# A two-helix minibinder against a Pediococcus phosphoribohydrolase

A tyrosine stands on one of the target's helices, a turn away from an aspartate and an alanine. With neighbouring strands, loops and a tryptophan-bearing helix, it forms a surface that mixes greasy and charged groups. The target is cytokinin riboside 5'-monophosphate phosphoribohydrolase from Pediococcus, possibly a single domain of it.

Target sequence: MKSIRSICVFCGSNTGYDDNFKKITIELADYLAVHHYRLVYGGGRLGLMGVLGNEMLDKGGDVLGVIPKVLVNEKLARIPNDKIITTADISERKQYMLDASDAFIALPGGFGTFEEFFTMLSWSQINLHQNPLALLNVDGFYAPLIQLLNQAAEAGFAPKENLDLFVTAKHIPELFEKMGSFRHTQPTKWTN

The binder has 63 residues, with two helices joined by a loop.

Starting sequence: SMSLRERIIARLQAVQRRRKRRYREAYDRPGNYQEIYEELREPNAGDDREIARLQAELRALAR

Here is the predicted structure of the unmutated complex.
């Protein structure tokens, strides 16, 4: 497995009501900038996504914004034009984010964030990628999601080893430790 | 010896590594990301077709 140099972050276009969502987003941007990771993300100006982009740029971090044409009006204007990719559609956006990234992190977010997380989980399950996939479980935000995934495996809708396709932590240092030790096991999606 | 499933997965991984290397080399140099994205479309489309064929082979083995 190659070293991680480029990290895709999924997060909400709102900030949410818990101040820790914004705080952890700022902390993640600091971590990415200090350790020289390229941020690959949606490039939007609103919510945690806007916080993430602004903090990265304030710190001189390397960013790559990936925006489908239908959402181009939501672009964070501060991102230099040569650091933006405008894709034809949402499907192309997801594929390009996969291709440009060595790892994925989900910050708190809404349905779009969940959709993006599940896309990368599903693609990992069928061996379209072998990258670390991480949930940053701020104040237990992702506990219900983790429980649902466990329940799906217990009920026989996925092999239980598929629960090893993602990592979780409440804090950034532990999350990056788990991402660094991550090994993709070439799973099957299908039970016999 | 490698099973057929293992060989197909190894081929998928090889295509993905080639694709990833292509992106990394392109984005390590100064340049406009949109222009790079456009330059990569044809090689990526070829990879997409190969990935789709290999995924279909995996699905056939699961039956």
């Amino acid at each position: 497995m190659k070293s991680i140099r480029s990290i895709c972050v999924f997060c909400g276009s709102n900030t949410g009501y818990d101040d820790n969502f914004k705080k952890i987003t700022i902390e993640l941007a600091d971590y990415l900038a200090v350790h020289h990771y390229r941020l690959v993300y949606g490039g939007g100006r609103l919510g945690l996504m806007g916080v993430l982009g602004n903090e990265m740029l304030d710190k001189g971090g390397d960013v790559l914004g990936v925006i489908p044409k239908v959402l181009v009006n939501e672009k964070l204007a501060r991102i230099p034009n040569d650091k933006i990719i405008t894709t034809a559609d949402i499907s192309e956006r997801k594929q390009y984010m996969l291709d440009a990234s060595d790892a994925f992190i989900a910050l708190p977010g809404g349905f779009g964030t969940f959709e993006e997380f599940f896309t990368m989980l599903s693609w990992s399950q069928i061996n379209l990628h072998q990258n670390p996939l991480a949930l940053l479980n701020v104040d237990g935000f992702y506990a219900p999601l983790i429980q649902l995934l466990n329940q799906a495996a217990e009920a026989g809708f996925a092999p239980k080893e598929n629960l090893d396709l993602f990592v979780t932590a409440k804090h950034i240092p532990e999350l990056f430790e788990k991402m660094g030790s991550f090994r993709h096991t070439q799973p099957t999606k299908w039970t016999n | 010896s490698m099973s057929l499933r293992e060989r197909i997965i190894a081929r998928l991984q090889a295509v993905q590594r080639r694709r990833k290397r292509r992106y990394r080399e392109a984005y390590d140099r100064p340049g406009n990301y949109q222009e790079i994205y456009e330059e990569l479309r044809e090689p990526n489309a070829g990879d997409d077709r190969e990935i789709a064929r290999l995924q279909a082979e995996l699905r056939a083995l699961a039956r």

All structures and outcomes here are computed, so every statement about binding is a prediction from a modelled interface. Each mutant is built on, and compared with, the template, meaning the best design so far. The first template is the starting design, for which the model finds no reliable placement on the target.

## The binder's two helices

In the R5->E + Q55->Y mutant, the binder's predicted hold on the target is about unchanged. One substitution reverses a charge early in the first helix, and the other puts an aromatic ring on the second. Neither template nor mutant docks convincingly, so there are no contacts to interpret, and both substitutions are dropped.

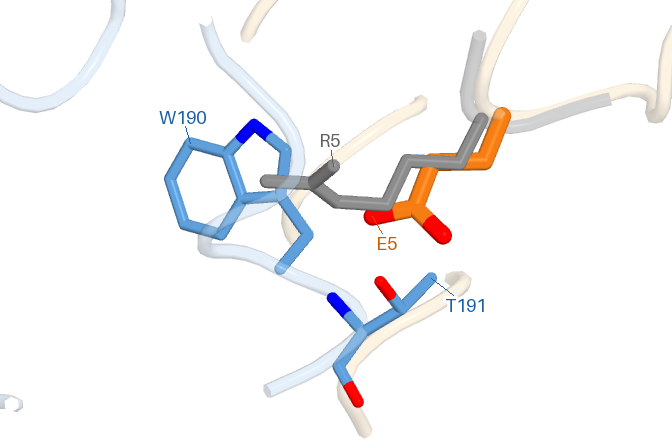
R5->E near target W190 and T191, with the old binder laid onto the new pose; in the close-ups the old side chain is gray, the new one orange and the target's residues blue. Here and below, any dashes link polar atoms that lie close in one sampled model; the text counts only contacts that most of the models share.

With Y23->F in place, the binder is predicted to outbind the template by a wide margin. A definite pose emerges, in which F23 of the first helix rests against target L64, Y96, D99 and A100. The substitution removes only a hydroxyl group. Burying a hydroxyl without a hydrogen-bond partner is costly, so this largely nonpolar patch plausibly prefers the bare ring, although the tyrosine version offers no reliable pose for comparison. This mutant becomes the template.

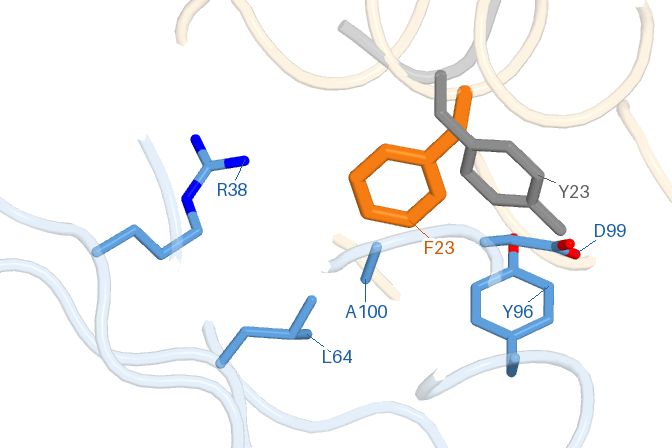
Y23->F among target R38, L64, Y96, D99 and A100.

For F23->M, predicted affinity falls sharply. Methionine still meets target Y96, D99 and A100 but no longer reaches L64. Further along the helix, binder Q13 loses its contacts with target N127, while binder Q16 trades a hydrogen bond to Q95 for bonds to the backbone of N127 and L128. Greasiness alone seems insufficient here: a flat, rigid ring probably seats the helix better than a flexible chain. F23 stays.

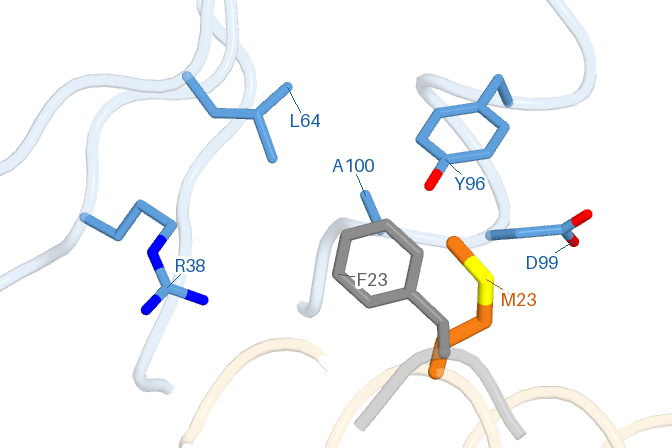
F23->M among target R38, L64, Y96, D99 and A100.

In the Q13->A + Q16->F + Q55->F mutant, the modelled hold is stronger. A13 gives up the glutamine's hydrogen bond to the backbone of target N127 and only brushes N127 and L128. Binder Q16 bonded to target Q95 and lay against L128, whereas F16 nestles against L98, W123 and L128. F55 joins it on W123 and L128, from a position that had no lasting contact.

Covering these hydrophobic side chains likely repays the lost hydrogen bonds, though no single substitution can take the credit. Binder K20 also settles against target D99, and binder Y27 leaves I85. All three substitutions enter the template.

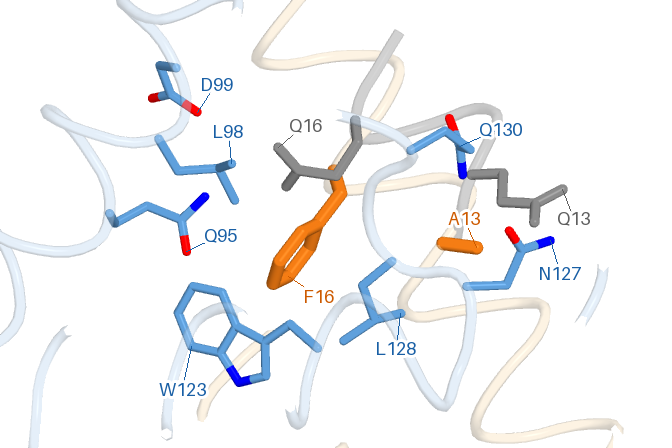
Q16->F and Q13->A near target Q95, L98, D99, W123, N127, L128 and Q130.

## The target's strands and aspartates

With Y33->A in place, the binder is expected to roughly match the template. Y33, on the second helix, hydrogen-bonds to target R38 and D62 and lies against R38, L64, D82, K83 and I85. Alanine touches only K83 and I84, but keeps the backbone-to-backbone hydrogen bond with D82. That bond, together with a new one from binder N44 to target Y96, may explain why so large a side chain can go at little cost. The template keeps Y33.

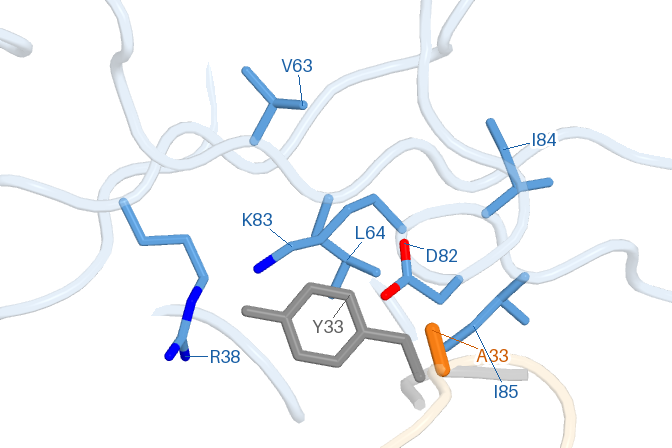
Y33->A beside target R38, V63, L64, D82, K83, I84 and I85.

For K20->M, predicted affinity drops steeply. Binder K20 lies along target D99, hydrogen-bonds to the backbone of D99 and S101, and forms a salt bridge with D102. Methionine has a similar reach but neither charge nor hydrogen-bond donor, and it merely grazes L98, D99 and L128. The lysine's ammonium group appears to fasten the first helix to this acidic edge. Binder Y33 also loses its bond to D62, and F55 leaves L128. The substitution is discarded.

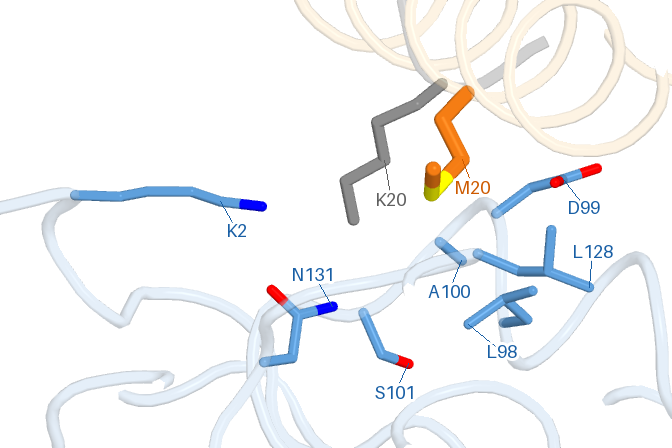
K20->M near target K2, L98, D99, A100, S101, L128 and N131.

In the K20->M + R24->K mutant, the computed hold is much weaker. M20 rests on target L98, without any of the lysine's polar bonds. Binder R24 had no lasting contact, while K24 lies near the like charge of target R5. That repulsion may add to the cost, but K20->M alone already produces a large loss. The template is unchanged.

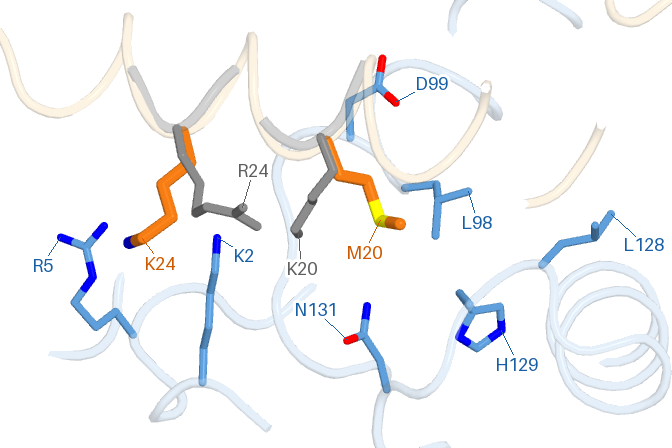
K20->M and R24->K near target K2, R5, L98, D99, L128, H129 and N131.

With G31->P in place, the binder is predicted to fall far short of the template. G31, in the binder's loop, makes no persistent contact, and proline only skims target D82 and K83. Elsewhere, the salt bridge from binder K20 to D102 and the bond from Y33 to D62 disappear, and new bonds from Y27 to R38 and N44 to Y96 do not compensate. Glycine allows backbone angles that proline forbids, so a reshaped loop may be shifting both helices. G31 stays.

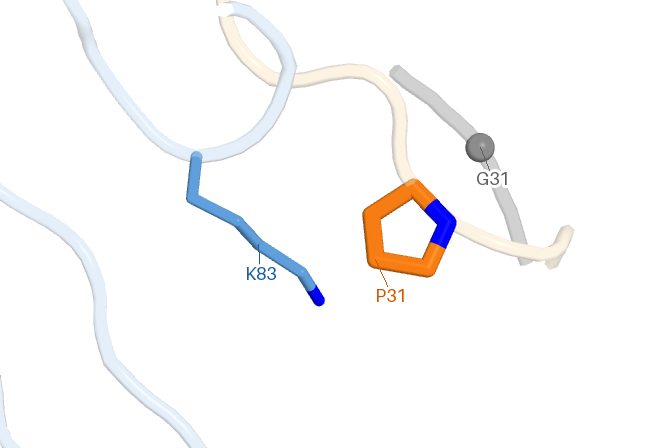
G31->P beside target K83.

## The flanks of the helices

For R18->E, predicted affinity declines. Neither side chain at this first-helix position keeps in contact with the target. Binder F55 leaves target W123 and binder I9 reaches W190, but the contacts offer no clear explanation. A long-range charge effect is possible, given the target's nearby aspartates. R18 is retained.

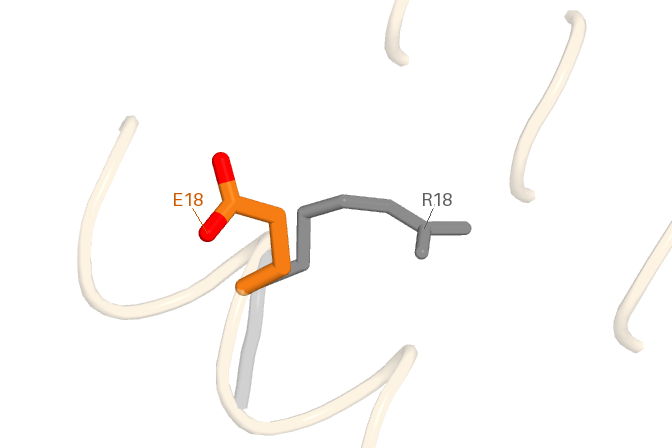
R18->E, with no target residue close enough to be drawn.

In the R17->Q + Y33->A + R41->K mutant, the modelled hold is essentially the same. Binder position 17 stays clear of the target, and K41 makes a glancing contact with Y96 that the arginine lacked. A33 again sheds the tyrosine's bonds to R38 and D62, keeping the backbone bond to D82 and touching K83 and I85. Binder N44 again bonds to Y96, and F23 gains I85, which may offset the loss. Nothing is carried forward.

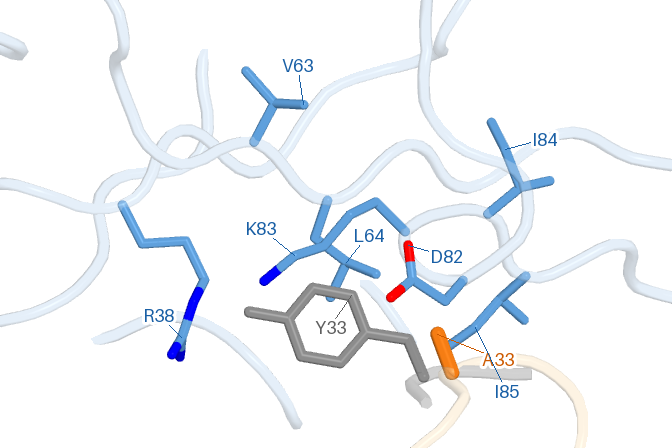
Y33->A near target R38, V63, L64, D82, K83, I84 and I85.

With K20->M + R59->A in place, the binder is expected to bind far less well than the template. It no longer has a dependable pose. Binder R59 had no lasting contact, so the likelier cause is the loss of the bonds from K20 to target D99, S101 and D102, although a contribution from R59->A cannot be excluded. The template stands.

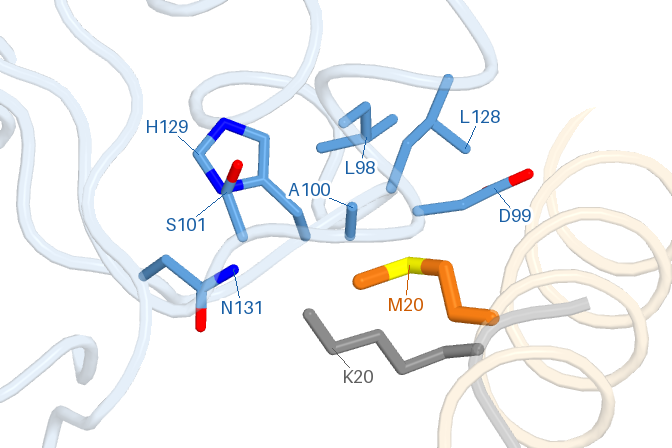
K20->M near target L98, D99, A100, S101, L128, H129 and N131.

For L12->M + Q34->F + F55->M, predicted affinity is greatly reduced. M12 grazes target L128, much as the leucine did. F34 cannot make the glutamine's hydrogen bond to the backbone of target T86 and only brushes I84. M55 lets go of W123 and L128, and binder R24 moves near the like charge of target R5. Any of these changes could contribute, and the mutant is set aside.

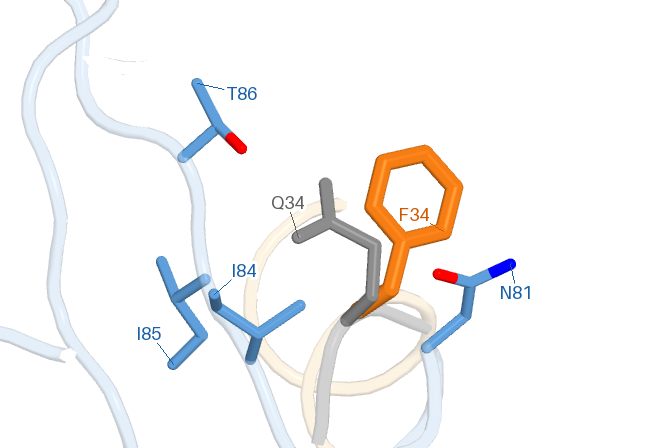
Q34->F near target N81, I84, I85 and T86.

## The loop and its surroundings

In the D28->A + F55->Q mutant, the predicted hold is stronger. Loop position 28 only skims target R5, before and after. Q55, the starting residue, gives up the ring's contacts with W123 and L128, so those are evidently dispensable in this setting.

The new contacts lie around the loop: binder Y27 gains a backbone hydrogen bond to target R38 and rests on L64, and P30 settles against D62. Binder K20 no longer lies along D99. A better-seated loop may account for the gain, but the two substitutions are not tested separately. Both enter the template.

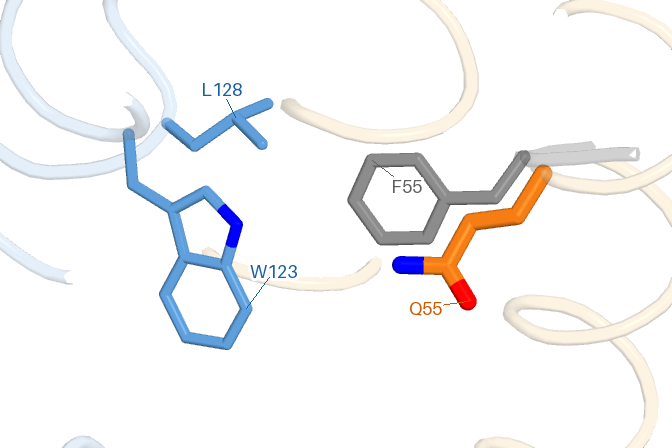
F55->Q beside target W123 and L128.

With Y33->A + E38->R + D48->T in place, the binder is predicted to underperform the template badly. A33 keeps its backbone bond to target D82 but loses the tyrosine's contacts with R38, D62, V63 and L64. Binder position 38 stays off the target, and T48 removes a like-charge approach to target E92, which should if anything help. Binder Y27, however, loses its backbone bond to R38 and its grip on Y96.

Y33->A was tolerated in the previous template, so either the ring matters more in this one or the accompanying substitutions do the damage. None is kept.

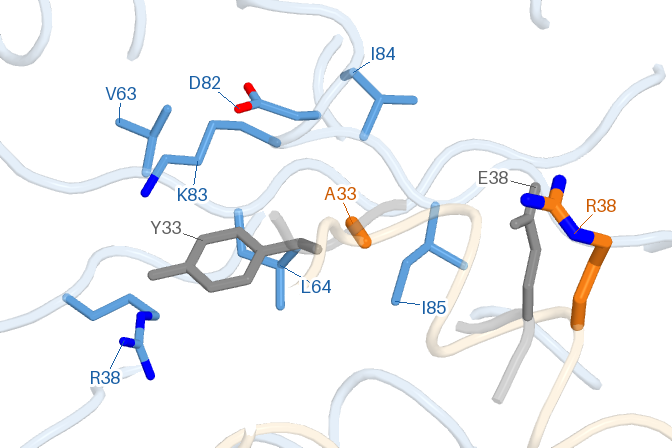
Y33->A and E38->R near target R38, V63, L64, D82, K83, I84 and I85.

For K20->M on this template, predicted affinity falls heavily. The lysine here bonds to the backbone of target S101 and pairs with D102, despite the like charge of target K2 nearby. With methionine, the model cannot place the binder reliably. Every mutant carrying M20 fares much worse, which points to the charged tip as the essential feature. K20 stays.

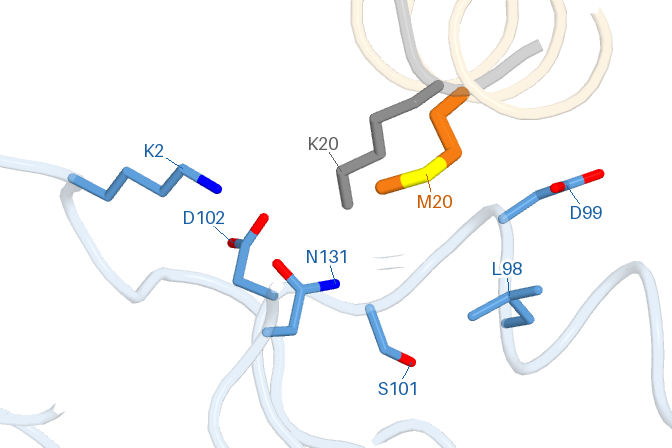
K20->M near target K2, L98, D99, S101, D102 and N131.

In the S3->T + G31->P mutant, the computed hold is far weaker. Binder position 3 has no lasting contact either way. G31 now makes a backbone hydrogen bond to target K83, which is lost with proline, a residue that has no amide hydrogen and here only grazes D82. Binder Y27 also loses L64, its bond to Y96 and its backbone bond to R38, though it finds another bond to R38. Since G31->P was costly alone, it is the probable cause. The template is unchanged.

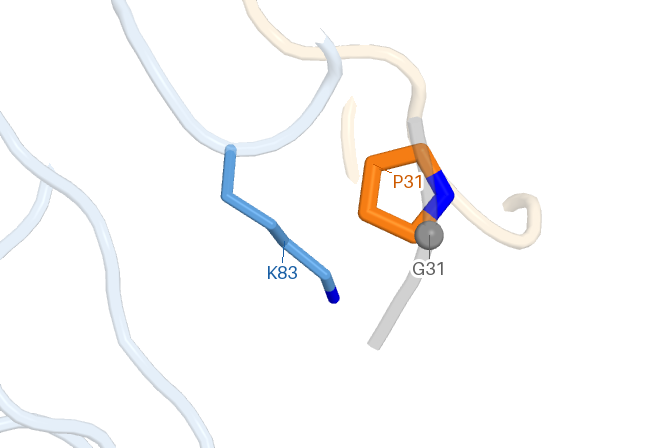
G31->P next to target K83.

With F23->S + Y33->R + Y37->W in place, the binder is expected to trail the template by a wide margin. No credible pose remains. Serine is too small to cover target Y96, D99 and A100 as F23 does, and arginine brings a positive charge to where Y33 meets target R38 and K83. Tryptophan is bulkier than Y37, which fits against target I85, T87, E92 and Y96, and it lacks the hydroxyl suited to bonding with E92. The effects cannot be separated, and all three substitutions are dropped.

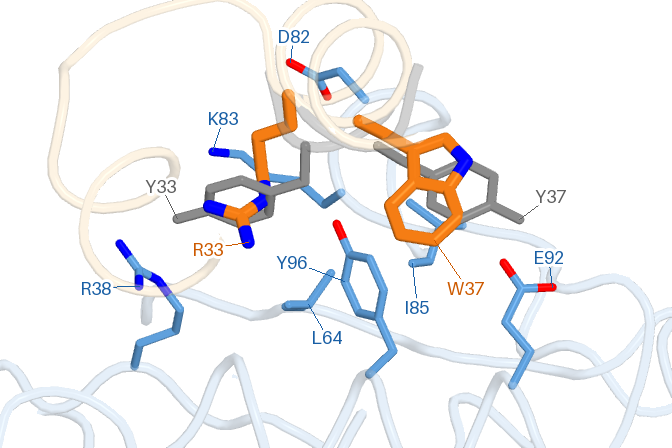
Y33->R and Y37->W near target R38, L64, D82, K83, I85, E92 and Y96, with the mutant laid onto the earlier design's pose.

## The assembled interface

The best design overall carries Q13->A + Q16->F + Y23->F + D28->A. It has a confidently modelled interface and is predicted to bind far better than the starting design.

Final sequence: SMSLRERIIARLAAVFRRRKRRFREAYARPGNYQEIYEELREPNAGDDREIARLQAELRALAR

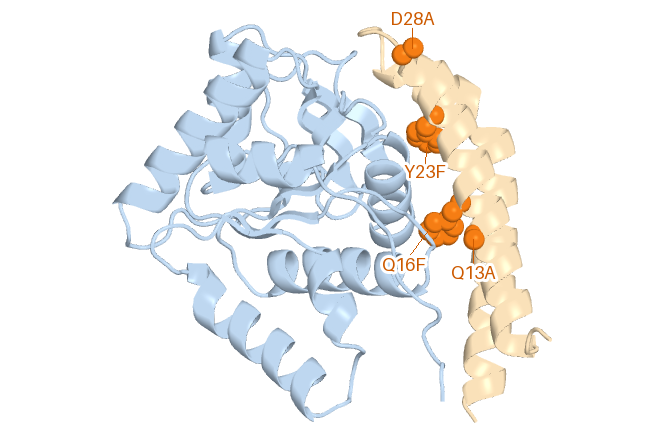
The whole final complex, with the target in pale blue, the binder in pale orange and the side chains that differ from the start as orange spheres.

## What this target wants

The predictions favor a first helix that presents phenylalanine at position 23 to target Y96, D99 and A100, and lysine at position 20 to D102 and the backbone of S101. These have the clearest support from single substitutions. Binder R19 adds a salt bridge to D99, and F16 covers Q95, L98, W123 and L128, although its benefit is seen only in combination.

Around the loop, they favor glycine at position 31 and an arrangement that lets binder Y27 reach target R38, L64 and Y96. On the second helix, Y37 meets E92 and Y96 but is never tested alone. Y33 bonds to D82 through its backbone, and its ring is dispensable in at least one template. An aromatic residue at position 55 is not required.

The predictions disfavor tyrosine or methionine at binder position 23, methionine at 20 and proline at 31. They also count against glutamate at 18, even though it makes no lasting contact with the target.